# Shaping an antibody interface against a DUF4406 protein

The target is a DUF4406 domain-containing protein, named for a domain of unknown function. The site considered here spans one face of a helix, the neighbouring strands and several loops, including the tail of the chain.

Target sequence: MNRIYIAGPMSGVPGLNYPEFNSVAKGLRELGYHVENPAENTPPTCGSWEGYMRLAVAQLVTCDEIHMLRGWRQSRGALVEHRLAVDLGLLVSGAPA

The binder is an antibody Fv, with its heavy and light chains each numbered sequentially.

Starting design: VH: QVQLQESGPGLVKPSETLSLTCTVSGFSVNTFDSHWVRQAPGKGLEWLGVIGDDGKTKYNTPFTSRLTISVDTSKNQFSLKLSSVTAADTAVYYCARSLARVFNHWGQGTLVTVSS VL: EIVLTQSPDFQSVTPKEKVTITCRASQSVRTFLHWYQQKPDQSPKLLIKHANQLLSGIPSRFSGSGSGTDFTLTINSLEAEDAATYYCQQSQSSLVTFGQGTKLEIK

Predicted complex (target, then binder):
Amino acid sequence: MNRIYIAGPMSGVPGLNYPEFNSVAKGLRELGYHVENPAENTPPTCGSWEGYMRLAVAQLVTCDEIHMLRGWRQSRGALVEHRLAVDLGLLVSGAPA
Amino acid sequence: QVQLQESGPGLVKPSETLSLTCTVSGFSVNTFDSHWVRQAPGKGLEWLGVIGDDGKTKYNTPFTSRLTISVDTSKNQFSLKLSSVTAADTAVYYCARSLARVFNHWGQGTLVTVSS
Amino acid sequence: EIVLTQSPDFQSVTPKEKVTITCRASQSVRTFLHWYQQKPDQSPKLLIKHANQLLSGIPSRFSGSGSGTDFTLTINSLEAEDAATYYCQQSQSSLVTFGQGTKLEIK
């Protein structure tokens, strides 16, 4: 029932951040959330940042909550997702700030 | 297997600083929010504060002047310091992990008694 | 600050009876309200998240309902092992709060 999107830095992190996305997704699934984890997405055909963002936005608008990973303020994509989530009234977690 | 374990002195003198450490295994303190919650004998749960995966803290209002929560990522530990304690700070102290602001993993708790 | 007020504070109950516990929030928490069970000398255990979603491994005799400001935890045919203190917790605000607790004892 409750759907949660995981947002955070991705392609700019040297091989590191898929483990963080997947670790959080595992924990949320154990809690019984329906998790939208962009680390599990098939890459868009175009391969562009805009293509990834269109997939991300499509996932995000179906969610009730957004979980922000460490370093999200340094990610262009996560900033867009955070602003949209706040404007849509999603519950924001994963950073007390 | 996710585990949290509190450690520290069980007896603290009034006016001194209460200091506890939570040792975490099965997850990284860099990935999840880490909390301290206490429970005075026979009383309810009282949330003290949180340190996020980004190192930022938020404290419950009565504790903002006395409470410090910190993290040591190299040891996968986070800590509590509560200064200027009185008998009213006698409680079982729990560390806990939250995900989506819900607490599904708790330490076993450690009793701290404040007494002369 | 969102204040959660539980009722009753204490209830002495007979096995197999239906038990209800209420939690009222000082302002709307939508469905971001959660229930915990704490047995003597144990850590709290999450029972229900988001008002009505039972966690894996929790007996089906537990259920929850409500939204906004008024929430109920129900135990349909109490078992002796359900003697414990129950807490509600809201996650609508980043300032976490718990209800004061409801203690259930077996007659």

Every structure below, and every gain, loss or tie in binding, is a computed estimate rather than a measurement. Each variant is built on the best design so far, called the parent, and compared with it.

## The CDR3 loops and the target's last strand

The first variant combines R to Y at heavy position 101 with Q to H at light position 92. In the parent, the arginine hydrogen-bonds to the backbone of target V92, and the glutamine grazes target L91. With both swaps, binding drops, per the model.

The tyrosine loses the hydrogen bond and only brushes target S93, A95 and P96, while the histidine stays peripheral. The heavy swap changes more at the interface, but this pair cannot separate their effects.

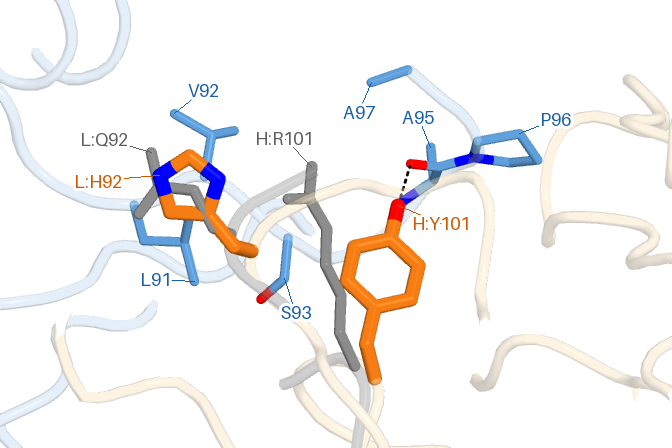
Heavy R to Y at 101 and light Q to H at 92 near target L91, V92, S93, A95 and P96, with old side chains gray, new ones orange and target residues blue. These views use one predicted model apiece and draw its polar contacts as dashes; a bond that most other predictions lack is treated as absent in the text.

The next variant makes R to Y at heavy position 101 alone, again replacing the partner of the target V92 backbone. Introduced by itself, the swap is a predicted setback for binding.

The ring rests against target S93. Elsewhere, heavy R97 gains a salt bridge to target E30, and heavy L99 loses target L31. A neutral, rigid ring seems a poor substitute for a long, flexible, positive side chain here.

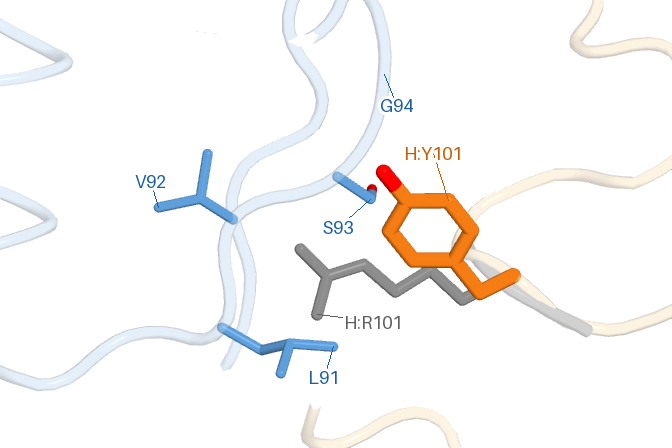
Heavy R to Y at 101 beside target L91, V92, S93 and G94.

S to V at light position 91 replaces a serine that only skims target L91. One would expect this variant to bind about as tightly as the parent, which is kept.

The valine makes no lasting target contact. Heavy V102 takes over target L31 from heavy L99, while light R30 loses target G89 and light F32 loses target E65. Light position 91 probably contributes little directly.

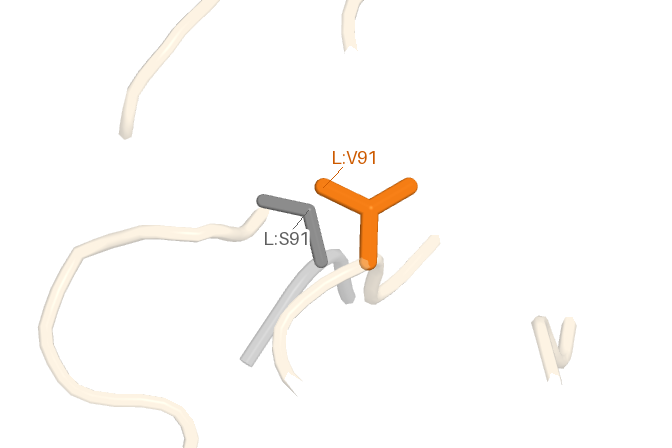
Light S to V at 91, with the parent overlaid on the variant's pose and no target residue near enough to draw.

## Heavy-chain contacts with a loop and the helix

D to Q at heavy position 53 alters a CDR-H2 residue that lies against target R70 and hydrogen-bonds to its backbone. The predicted consequence is weakened binding.

The glutamine instead bonds to the backbone of target M68 and touches target A95. A short, acidic side chain may simply suit the surroundings of target R70 better than a longer, neutral one.

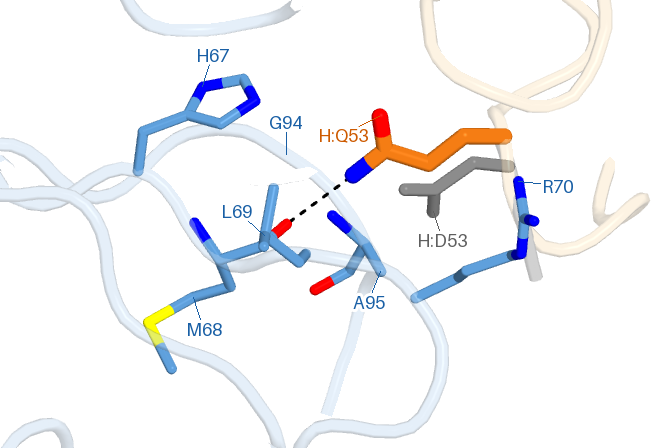
Heavy D to Q at 53 among target M68, R70 and A95.

In CDR-H3, L to S at heavy position 99 replaces a leucine nestled against G27, L28 and L31 of the target helix. This variant shows greatly reduced binding in the model.

Serine hardly reaches those residues. Heavy F32 picks up target G27 and heavy V102 picks up target L31, apparently without compensating. Glycine leaves a hollow on a helix surface, and leucine probably fills this one while burying the target leucines beside it.

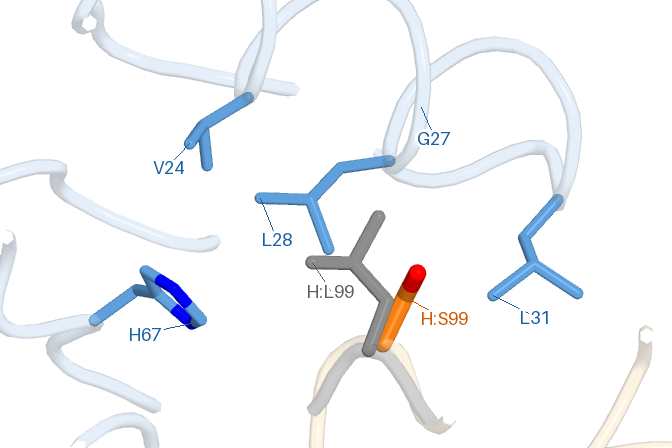
Heavy L to S at 99 facing target V24, G27, L28 and L31.

## Around the target's strands and Y33

Two swaps come together next: D to V at heavy position 33 and H to V at light position 50. The aspartate lightly touches target G94, A95 and P96. The histidine sits against target N2 and Y33 and hydrogen-bonds to target Y33 and E65. Binding rises, per the model, and this variant becomes the parent.

Heavy V33 settles on target G94. Light V50 still touches target N2 and Y33, without the hydrogen bonds. Heavy V102 gains target L31, while light Q53 loses its bond to target N2. Valine may avoid the cost of partly burying an unpaired aspartate, though neither swap can take the credit from this comparison.

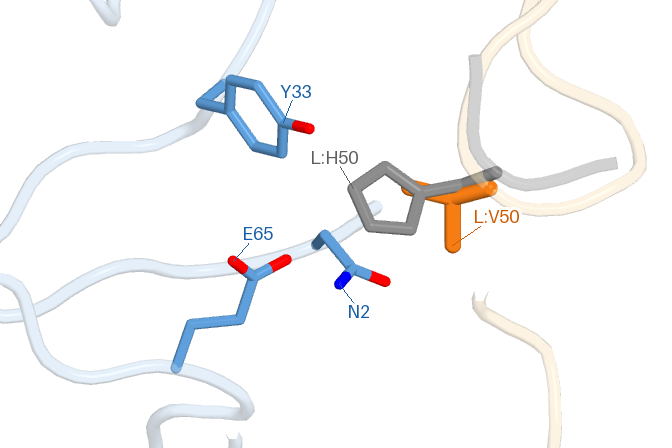
Light H to V at 50 beside target N2, Y33 and E65.

On this parent, D to W at heavy position 53 is paired with R to H at heavy position 101. The old residues touch target R70 and bond to the target V92 backbone, respectively. Together, the swaps are a large setback for predicted binding.

Tryptophan covers target R70 and A95, and histidine keeps the backbone bond while touching target L91 and S93. Light V50 loses target Y33. These contacts hardly explain so large a drop, though the two lost charges may matter.

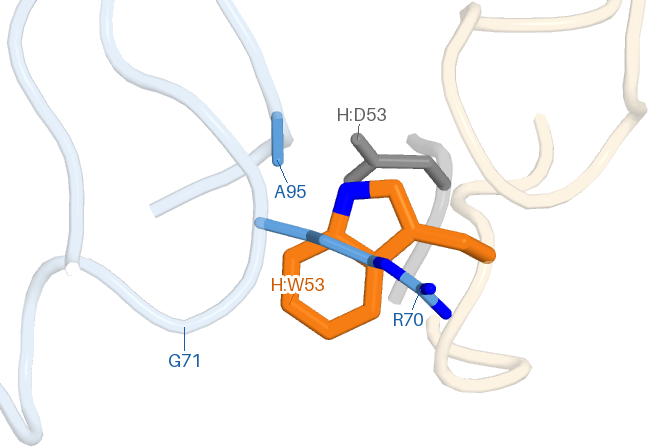
Heavy D to W at 53 near target R70, G71 and A95.

Another pair is A to D at heavy position 100 and N to H at heavy position 104. The alanine contacts target Y33, and the asparagine contacts target L31. One would expect this variant to bind far more weakly than the parent.

The model cannot place it reliably, so its contacts are unknown. Forcing a charge into alanine's largely hydrophobic surroundings is a plausible cause, but the histidine could also contribute.

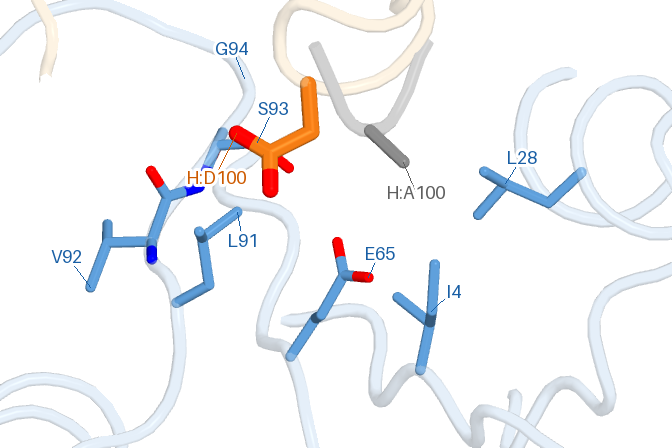
Heavy A to D at 100, overlaid on the parent's pose, near target I4, L28, E65, L91 and S93.

## The CDR1 loops and CDR-L2

N to D at heavy position 30 changes a residue that both touches and hydrogen-bonds to target R70. The computed consequence is weaker binding.

The aspartate does form a salt bridge with target R70. However, heavy T31 loses its hydrogen bond to target E20, heavy D53 ends up near that same acidic residue, and light V50 loses target Y33. Crowded negative charge may cost more than the salt bridge returns.

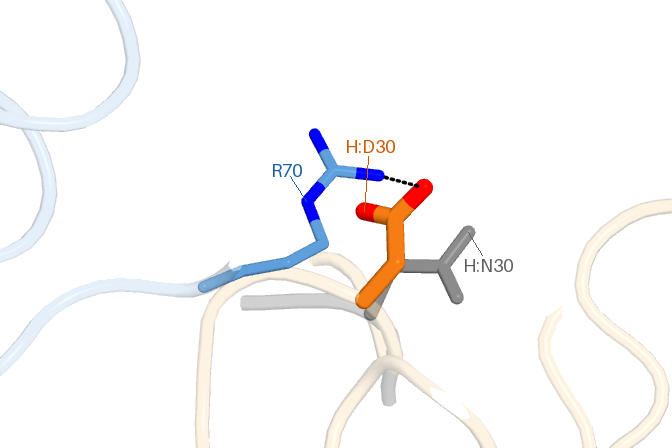
Heavy N to D at 30 beside target R70.

R to G at light position 30 removes a side chain that hydrogen-bonds to the backbone of target G89. The variant shows reduced binding in the model.

Glycine has no persistent contact. Heavy V33 also loses target G94 and light K49 loses target G32, although the heavy chain gains hydrogen bonds to target R70 and E30. The arginine may anchor this edge of the interface, or glycine may loosen the loop.

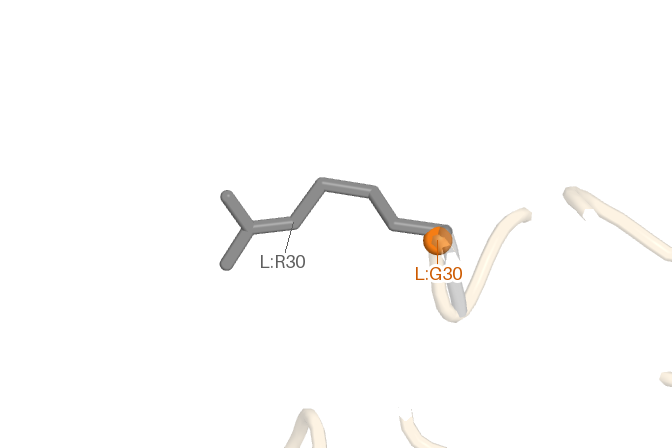
Light R to G at 30, with the parent overlaid on the variant's pose and no target residue within drawing range.

L to F at light position 55 enlarges a CDR-L2 residue that leans on target L31. With this swap, modelled binding drops sharply.

No dependable arrangement of the complex emerges, so the reason is uncertain. Several binder side chains already converge on target L31, and there may be no room for an aromatic ring.

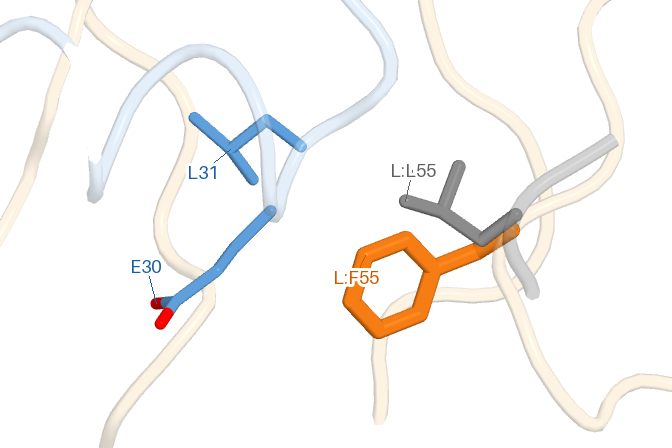
Light L to F at 55 beside target E30 and L31.

S to L at heavy position 34 changes a CDR-H1 residue with no stable target contact. Introduced into the parent, it is a predicted improvement and is carried forward.

The leucine makes no stable contact either, but others change. Heavy R101 gains a salt bridge to target E65, heavy N30 a backbone hydrogen bond with target R70, and heavy H105 a hydrogen bond to target E30. Heavy K56 no longer sits near the like-charged target R73, while heavy V33 and D53 release target G94 and R70, respectively. The leucine probably acts indirectly, adjusting the packing beneath the loops.

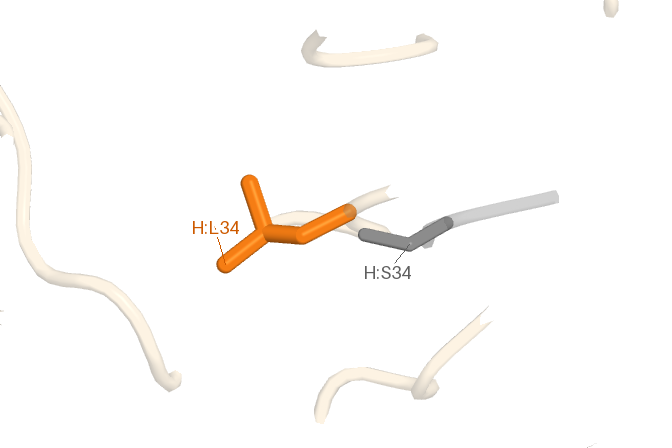
Heavy S to L at 34, with no target residue close enough to draw.

## CDR-H3 and target E65

R to Y at heavy position 101 now replaces an arginine that is salt-bridged to target E65. One would expect this variant to bind more weakly than the new parent.

Tyrosine touches target S93 and hydrogen-bonds to the target V92 backbone, but the salt bridge is gone. Heavy T31, light K49 and light Q53 also lose contacts with target E20, Y33 and N2, respectively. A backbone bond apparently cannot stand in for arginine's charge and reach.

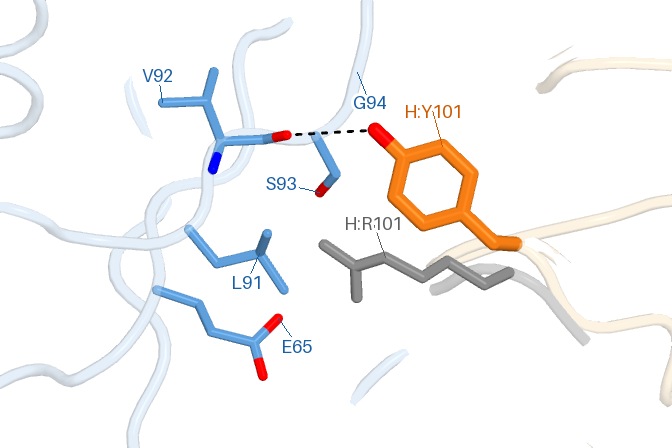
Heavy R to Y at 101 near target E65, L91, V92 and S93.

The next variant joins G to Y at heavy position 52 with R to Y at heavy position 101. The glycine has no regular target partner, and the arginine pairs with target E65. The predicted consequence is weakened binding.

Heavy Y52 reaches target P96 and heavy Y101 lies on target S93, while heavy T31 loses its bond to target E20. Whatever the added ring offers, it seems too little to offset losing the arginine.

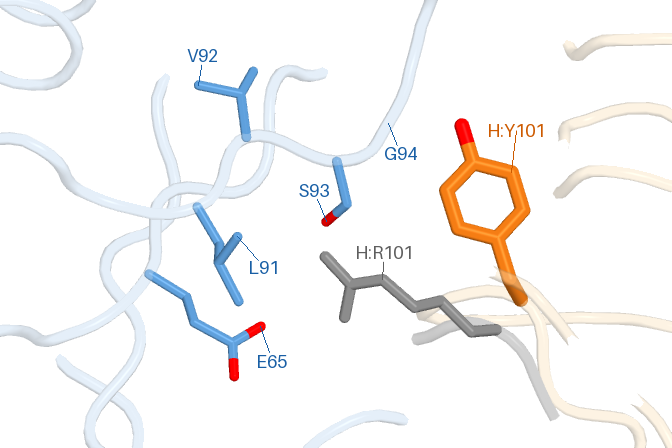
Heavy R to Y at 101 in this double variant, with target E65, L91, V92 and S93.

Here R to Y at heavy position 101 comes with V to H at light position 50, restoring the starting histidine. In the parent, the arginine pairs with target E65 and the valine just grazes target Y33. The variant shows reduced predicted binding.

The binder shifts on the target. Light H50 hydrogen-bonds to target N2, Y33 and E65, and heavy Y101 touches target S93, but CDR-H1 loses contacts with target R70, E20 and S23. The histidine's bonds apparently do not make up for the missing arginine, though its own effect is not isolated.

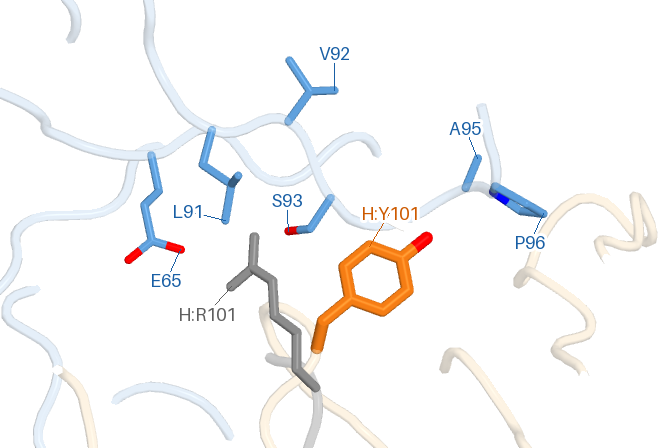
Heavy R to Y at 101 near target E65, V92, S93, A95 and P96.

## CDR-H1 against the helix

F to W at heavy position 32 enlarges a ring that rests on target S23 and V24. With tryptophan there, binding drops, per the model.

The binder shifts, and the new ring only skims target S23, V24 and G27. Heavy N30 no longer lies against target R70, heavy T31 loses its bond to target E20, and the salt bridge from heavy R101 to target E65 breaks. The bigger ring probably tips the antibody away from its earlier fit, despite new contacts with target G94 and P96.

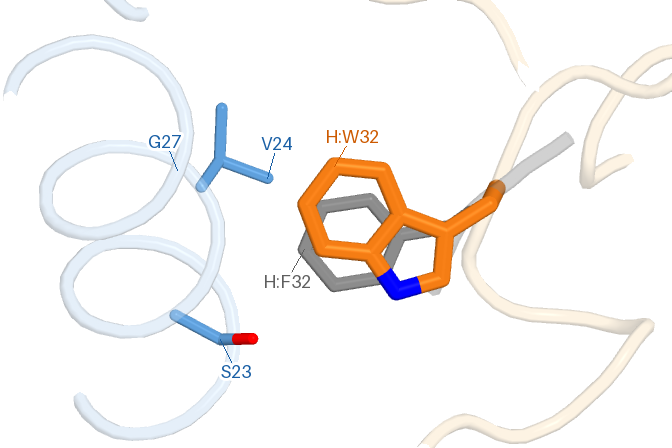
Heavy F to W at 32 facing target S23, V24 and G27.

## The whole interface

The top-ranked design carries D to V at heavy position 33, S to L at heavy position 34 and H to V at light position 50. It is predicted to bind far better than the start, and its interface is modelled with confidence.

Final design: VH: QVQLQESGPGLVKPSETLSLTCTVSGFSVNTFVLHWVRQAPGKGLEWLGVIGDDGKTKYNTPFTSRLTISVDTSKNQFSLKLSSVTAADTAVYYCARSLARVFNHWGQGTLVTVSS VL: EIVLTQSPDFQSVTPKEKVTITCRASQSVRTFLHWYQQKPDQSPKLLIKVANQLLSGIPSRFSGSGSGTDFTLTINSLEAEDAATYYCQQSQSSLVTFGQGTKLEIK

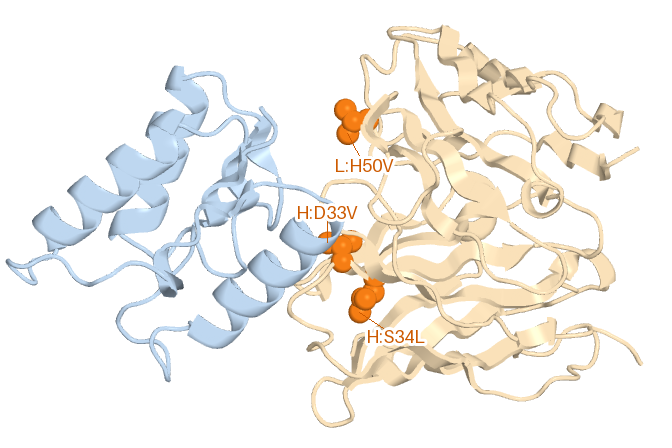
The final complex, with the target pale blue, the binder pale orange and the side chains that differ from the start as orange spheres.

## What this target wants from a binder

The predictions favor a closely fitted hydrophobic centre on the target helix. Leucine at heavy 99 covers target G27, L28 and L31, with heavy V102, heavy N104, light K49 and light L55 gathered around target L31. Phenylalanine at heavy 32 suits target S23 and V24, and a small alanine at heavy 100 meets target Y33.

Around that centre, they favor specific polar residues: arginine at heavy 101 for target E65, neutral asparagine at heavy 30 for target R70, and heavy T31 bonded to target E20. Aspartate at heavy 53 and arginine at light 30 outrank their tested replacements, although neither is among the final contacts. Leucine at heavy 34 appears to help from behind the interface, and the valines at heavy 33 and light 50 are supported as a pair.

The predictions argue against a small polar residue at heavy 99, larger rings at heavy 32 or light 55, tyrosine at heavy 101, and added negative charge at heavy 30 and possibly heavy 100. On this surface, a new hydrogen bond or salt bridge is best judged alongside the contacts lost elsewhere.